The target is a putative transcriptional regulator from Hyphomicrobiales: MSRLRQILGRNLRLARNRLKLSQEVLAGESGVDRTYVSGIERGLRNPSVDLIEKLAGALGVTAADLITDPAPESLRRKPDEDAEAEASG

The starting binder is a 125-residue nanobody: EVQLVESGGGLVQPGGSLTLSCAASGFTVSSYIMAWYRQAPGKKRELVAGIFKSGGTFYMDSVKGRFTISRDNAKNSVYLQMNSLRAEDTAVYYCATIGNPSGPGVGPLDGRNLWGQGTLVTVSS

A model of the two together, with the target as the first chain:
């Protein structure tokens, strides 16, 4: 499994989870099968740069964001604005 | 000069309806994913509904079938129609941008969410 496939899979999952989207919803918006989205997120697929750009557009990020390591700030949420905010606040 | 201004919050009885509005200035709403979040007292802010740049919509399970997000590009505004309201829907509702604008590069928001001031919705008998 290539380093870039691992980065892409992680970053795609982060960007999708920022919007609380299922793989099915992202697939529908992006015009691909859900199983292909799942394969990308697990690092098992080698999508084209055009498909990476399409996925990024659907998620409100750039294609560069999806292939950058460590994950850029645009894929992360501010702590005070995220559902993950600590209850101990 | 970018901003989002929510309006339409108020007191409503269980089972009632309310429409929230979000007027944007300084940017074009169709260039961003737009979303509604809410924050109930003592809880963290949570996503409620969103609208893709394409106009496709998505909803959290707790509001599916009861809430409808929409966008009016001519008015540069986003709406949340809330039907069949319940006590657990009581919260401050926030309109937000998500992500970069349409096209290449980074928009004026630098990938950060822009938030409105919030509008309070209270569902009580």
């Amino acid at each position: 499994m290539s380093r870039l496939r691992q980065i892409l899979g992680r970053n795609l999952r982060l960007a999708r989870n920022r919007l609380k989207l299922s793989q099915e919803v992202l697939a529908g918006e992006s015009g691909v099968d859900r199983t292909y989205v799942s394969g990308i997120e697990r690092g098992l697929r080698n999508p084209s740069v055009d498909l990476i750009e399409k996925l990024a557009g659907a998620l409100g990020v750039t294609a560069a964001d999806l292939i950058t390591d460590p994950a850029p700030e645009s894929l992360r949420r501010k702590p005070d604005e995220d559902a993950e905010a600590e209850a101990s606040g | 000069e970018v901003q989002l201004v929510e309006s339409g919050g108020g007191l409503v009885q269980p089972g009632g309806s309310l429409t929230l509005s979000c007027a944007a200035s300084g940017f074009t709403v169709s260039s961003y994913i737009m979303a509604w979040y809410r924050q109930a007292p003592g809880k963290k802010r949570e996503l409620v509904a969103g609208i893709f740049k394409s106009g496709g919509t998505f909803y959290m399970d707790s509001v599916k079938g009861r809430f409808t997000i929409s966008r009016d590009n001519a008015k540069n505004s986003v709406y949340l129609q809330m039907n069949s309201l319940r006590a657990e829907d009581t919260a401050v509702y926030y309109c937000a941008t998500i992500g970069n604008p349409s096209g290449p590069g980074v928009g004026p928001l630098d990938g950060r969410n822009l938030w409105g001031q919030g509008t309070l919705v209270t569902v009580s008998s």

The site centres on the target's Leu19, Leu21, Val25, Ala58, Leu59 and Gly60, bordered by charged Arg18, Lys20 and Glu29. The nanobody meets it with its three binding loops (CDR1, CDR2 and CDR3) and part of its framework. Residues are numbered sequentially along each chain, not by an antibody scheme. All structures and outcomes here are computed predictions, untested by experiment. Each design modifies the best one so far, called the parent.

## Design 1: G99Y

The predicted binding outlook for G99Y is neutral. Gly99 in CDR3 only grazes the target's Arg18 and Gly60, and the much larger tyrosine just brushes Gly60. The pose shifts, letting the binder's Asn100 pack against target Ser74 and hydrogen-bond to its backbone, but with no net gain. The parent stays.

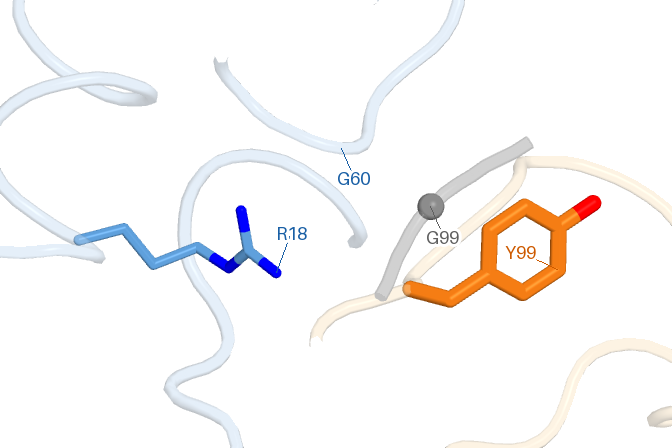
G99Y near target Arg18 and Gly60, with the old side chain gray, the new one orange and target residues blue. These views use one predicted model apiece and draw its polar contacts as dashes; the text goes by what most predictions agree on, which may be fewer bonds.

## Design 2: F52H

Bottom line on F52H: much poorer predicted binding. Phe52 in CDR2 lies against the target's Leu21, Val25, Glu29 and Ala58. With histidine, no reliable binding arrangement emerges, probably because the smaller, more polar ring suits this mostly greasy patch poorly.

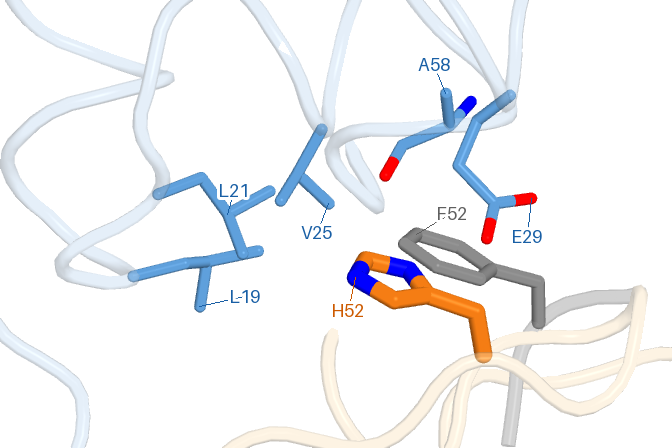
F52H among target Leu19, Leu21, Val25, Glu29 and Ala58.

## Design 3: S54N

All told, the S54N variant is predicted to bind far more weakly. Ser54 in CDR2 hydrogen-bonds to target Glu29, and with asparagine the nanobody's placement becomes uncertain. Asparagine can donate hydrogen bonds too, so the trouble may be its greater length and different geometry.

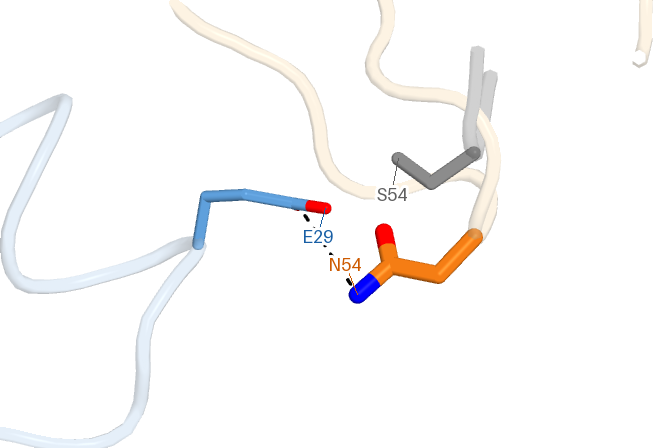
S54N beside target Glu29.

## Design 4: F58A+I98M

For modelled binding, F58A+I98M is strongly detrimental. In the parent, CDR2's Phe58 rests on target Leu21 and CDR3's Ile98 on target Leu19. The variant has no dependable pose. Losing a ring and trading a branched side chain for a flexible one could each loosen the packing, but their effects cannot be separated here.

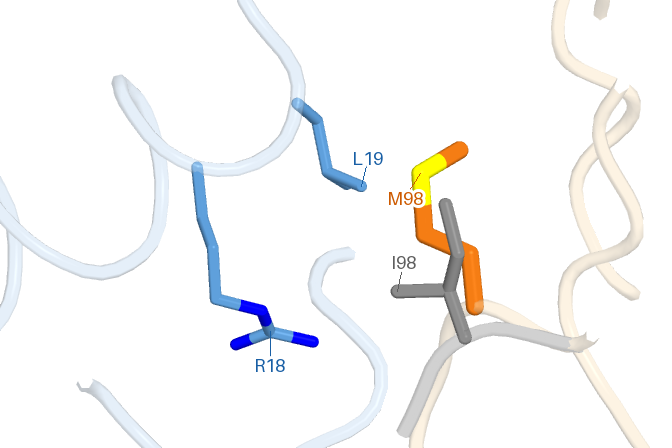
I98M near target Arg18 and Leu19, with the variant laid onto the parent's pose.

## Design 5: G105S+G107L

The predicted binding outlook for G105S+G107L is positive, and this design becomes the parent. Neither CDR3 position holds a steady contact with the target, before or after. The pose shifts, however, and the binder's Arg112 now packs against target Arg77. Replacing flexible glycines may favor a useful loop shape, though neither change can be credited alone.

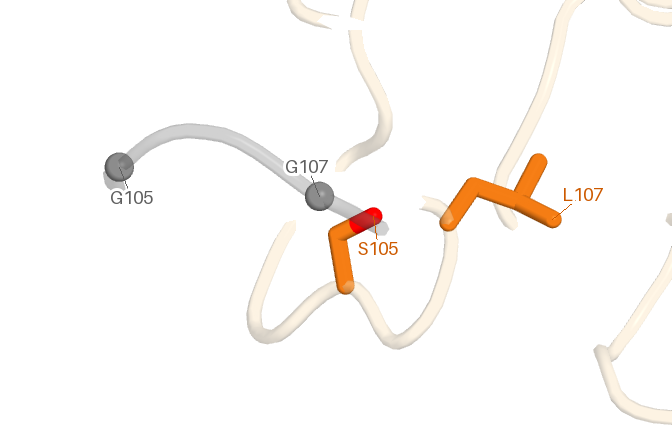
G105S+G107L, with the old binder laid onto the new pose and no target residue close enough to draw.

## Design 6: N113R

Bottom line on N113R: binding is expected to be much poorer. Asn113 in CDR3 lightly touches the target's Arg18, Pro79 and Asp82. Arginine gains a salt bridge to target Asp82 and a backbone hydrogen bond to Glu86, but brings its positive charge near Arg18. The pose moves, and binder Arg112 loses its packing on target Arg77. Repulsion and rearrangement plausibly outweigh the new bonds.

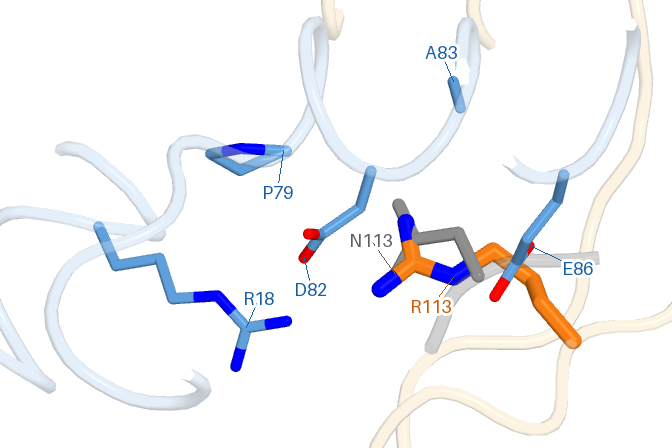
N113R with target Arg18, Pro79, Asp82, Ala83 and Glu86.

## Design 7: P108G+N113D

All told, the P108G+N113D variant binds more weakly in the prediction. In CDR3, position 108 has no lasting target contact either way, while Asp113 replaces light touches with a salt bridge to target Arg18. Again the pose shifts and the binder's Arg112 packing disappears. The new charge pair may pull the loop aside, or glycine may slacken it.

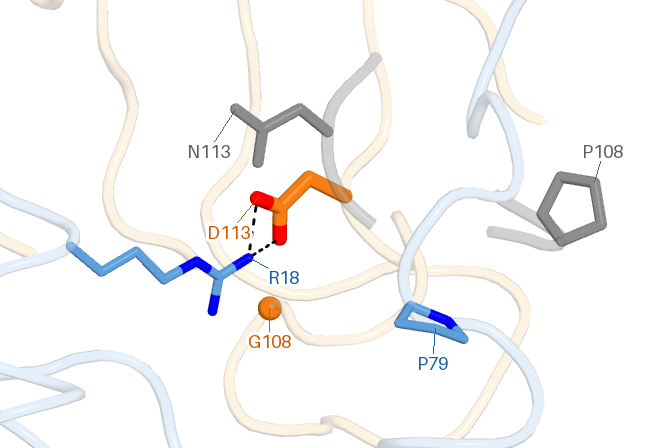
P108G+N113D with target Arg18 and Pro79.

## Design 8: S54F+G99K

For predicted binding, S54F+G99K is highly detrimental, leaving no trustworthy pose. Phenylalanine removes the CDR2 hydroxyl that bonds to target Glu29, while lysine adds bulk and charge where CDR3 skims target Gly60. The S54N result makes position 54 a suspect, but lysine could contribute.

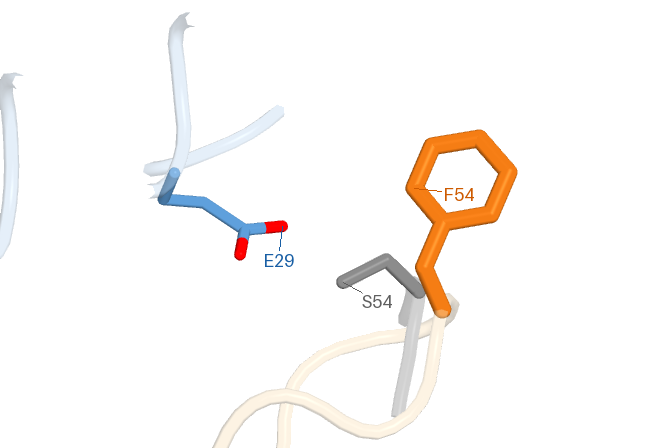
S54F beside target Glu29, with the variant laid onto the parent's pose.

## Design 9: F52Y+F58I

The computed binding outlook for F52Y+F58I is strongly negative. Both CDR2 phenylalanines normally meet the patch around target Leu21, and without them the nanobody cannot be placed with confidence. Tyrosine's extra hydroxyl may fit badly, isoleucine may cover too little surface, or both.

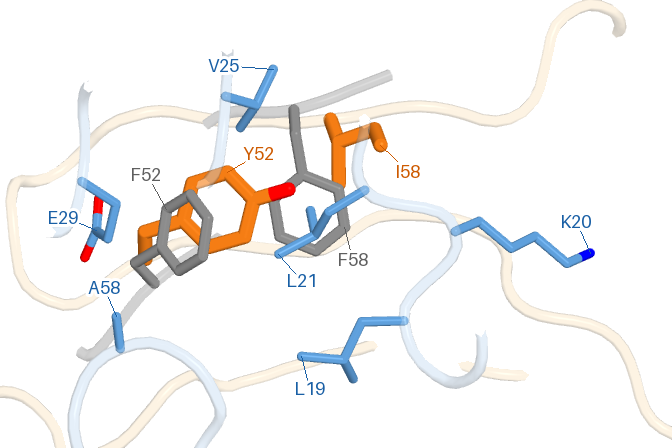
F52Y+F58I with target Leu19, Lys20, Leu21, Val25, Glu29 and Ala58.

## Design 10: R112H

Bottom line on R112H: poorer modelled binding. Arg112 in CDR3 packs against target Arg77 despite their shared positive charge, something the flat ends of arginines can allow. Histidine makes only glancing contact with target Arg77 and Asp82, suggesting that the packing is worth more than relief from repulsion.

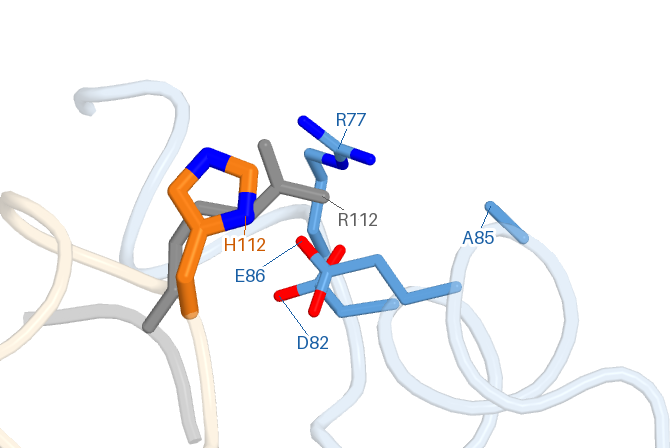
R112H near target Arg77, Asp82, Ala85 and Glu86.

## Design 11: R112Y

All told, the R112Y variant is expected to bind more weakly. Tyrosine keeps this CDR3 position packed against target Arg77 and removes the like-charge pairing, so the contacts do not explain the loss. Arginine's charge may suit the acidic stretch of target nearby.

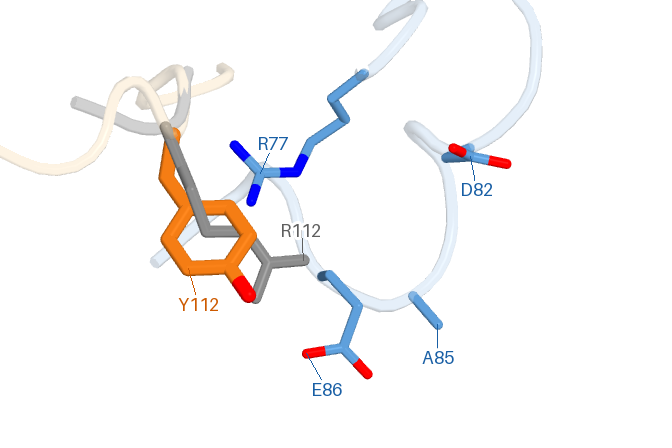
R112Y near target Arg77, Asp82, Ala85 and Glu86.

## Design 12: S54K+R112K

For computed binding, S54K+R112K is severely detrimental. In CDR2, Lys54 loses serine's hydrogen bond and scarcely meets target Glu29, despite their opposite charges. In CDR3, Lys112 keeps a positive charge near target Arg77 without the packing. Framework Met60 also loses its contact with target Lys20. Either change could be responsible.

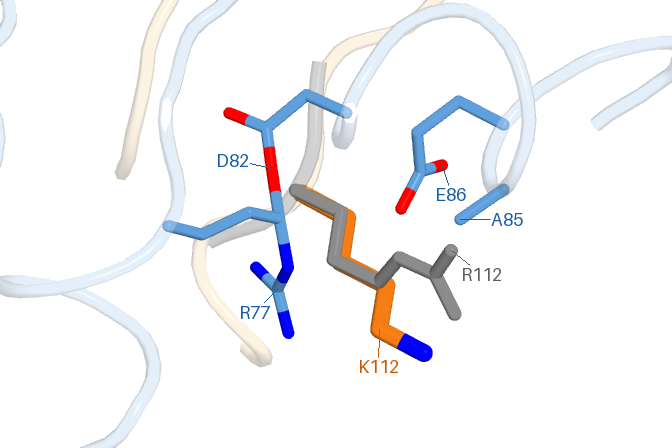
R112K near target Arg77, Asp82, Ala85 and Glu86.

## Design 13: N100D

The predicted binding outlook for N100D is negative. Asn100 in CDR3 makes a backbone-to-backbone hydrogen bond with target Gly60, which dwindles to a faint touch with aspartate. The pose shifts, and framework Trp115 comes away from target Ala83. The two side chains are similar in size, so the negative charge is the likely cause.

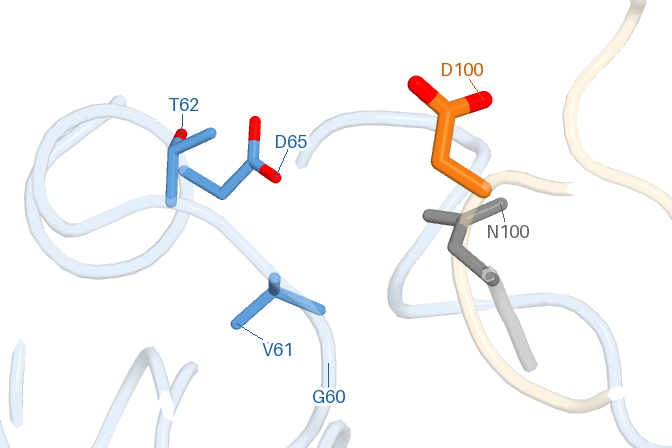
N100D beside target Gly60, Val61, Thr62 and Asp65.

## Design 14: N100L

Bottom line on N100L: predicted binding is essentially unaffected, and the parent stays. Leucine preserves the backbone bond to target Gly60. Taken with N100D, this suggests that the position can do without asparagine's amide as long as the main chain stays in place.

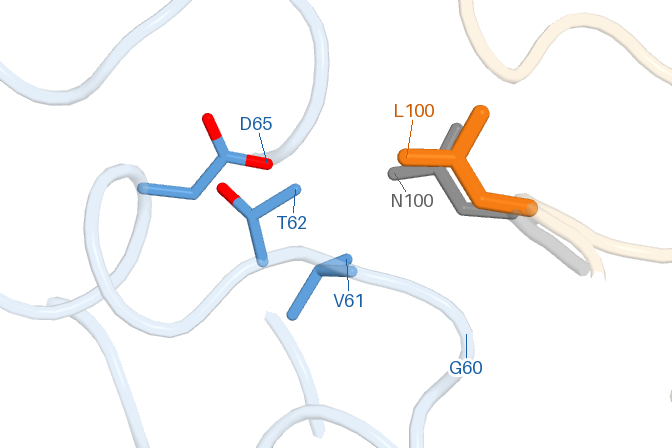
N100L beside target Gly60, Val61, Thr62 and Asp65.

## Design 15: F58W

All told, the F58W variant is predicted to bind more strongly, and it becomes the parent. Tryptophan keeps this CDR2 position against target Leu21 and adds a hydrogen bond to the backbone of target Leu19. Its ring offers both a broad hydrophobic face and an NH donor, which probably explains the gain.

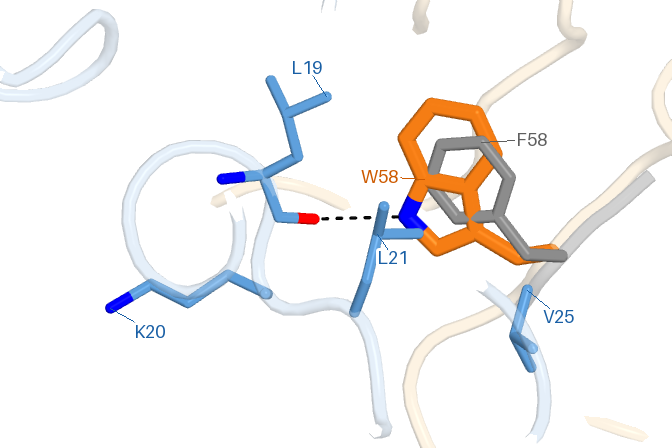
F58W with target Leu19, Lys20, Leu21 and Val25.

## Design 16: K53I+W58Y

For predicted binding, K53I+W58Y is sharply detrimental. In CDR2, Tyr58 still rests on target Leu21 but lacks the bond to Leu19, and Ile53 gives up lysine's slight contacts with target Gly57 and Gly60. Binder Ile33 gains packing on target Gly60, while binder Asp110 loses a backbone hydrogen bond to target Arg77. The missing bonds may matter, but neither change is tested alone.

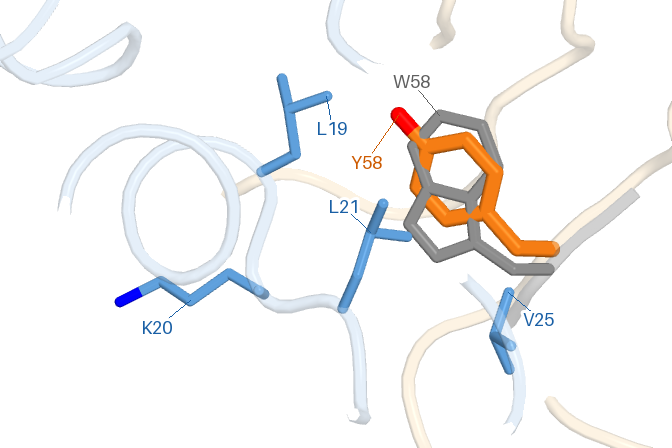
W58Y with target Leu19, Lys20, Leu21 and Val25.

## What this target wants

The best design carries F58W+G105S+G107L and is predicted to bind far better than the start, with a confidently modelled interface: EVQLVESGGGLVQPGGSLTLSCAASGFTVSSYIMAWYRQAPGKKRELVAGIFKSGGTWYMDSVKGRFTISRDNAKNSVYLQMNSLRAEDTAVYYCATIGNPSGPSVLPLDGRNLWGQGTLVTVSS

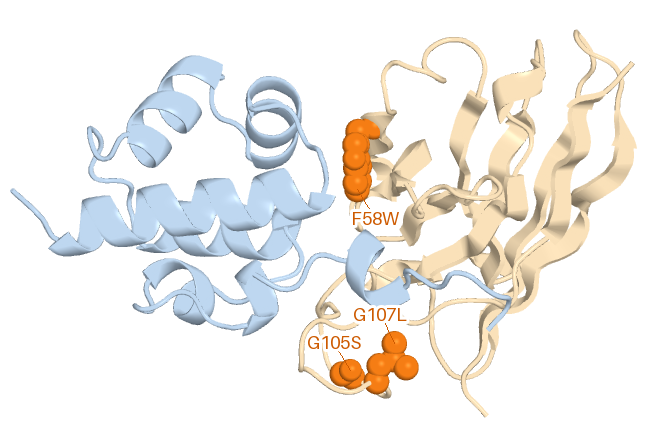
The final complex, with the target pale blue, the binder pale orange and side chains that differ from the start as orange spheres.

The predictions favor an aromatic CDR2 over the target's hydrophobic patch: Phe52 against target Leu21, Val25 and Ala58, and Trp58 covering target Leu21 while bonding to the Leu19 backbone. Beside them, the binder's small Ser54 supplies a hydroxyl for target Glu29. Every design replacing Phe52 or Ser54 fares far worse. Hydrophobic binder residues extend the contact, with Ile33 on target Leu59, Ile98 on Leu19, and Leu47 and Met60 on Lys20.

In CDR3, the predictions favor an uncharged residue at 100 that keeps the backbone bond to target Gly60, the Ser105 and Leu107 pair, and arginine at 112 against target Arg77, which also takes a backbone bond from binder Asp110. The binder's neutral Asn113 joins framework Tyr37 and Trp115 around target Pro79, while framework Arg45 rests on target Ala83.

They argue against a more polar ring at binder position 52, larger side chains at 54, a negative charge at 100 and probably either charge at 113, where new salt bridges come with a shifted pose and weaker predicted binding.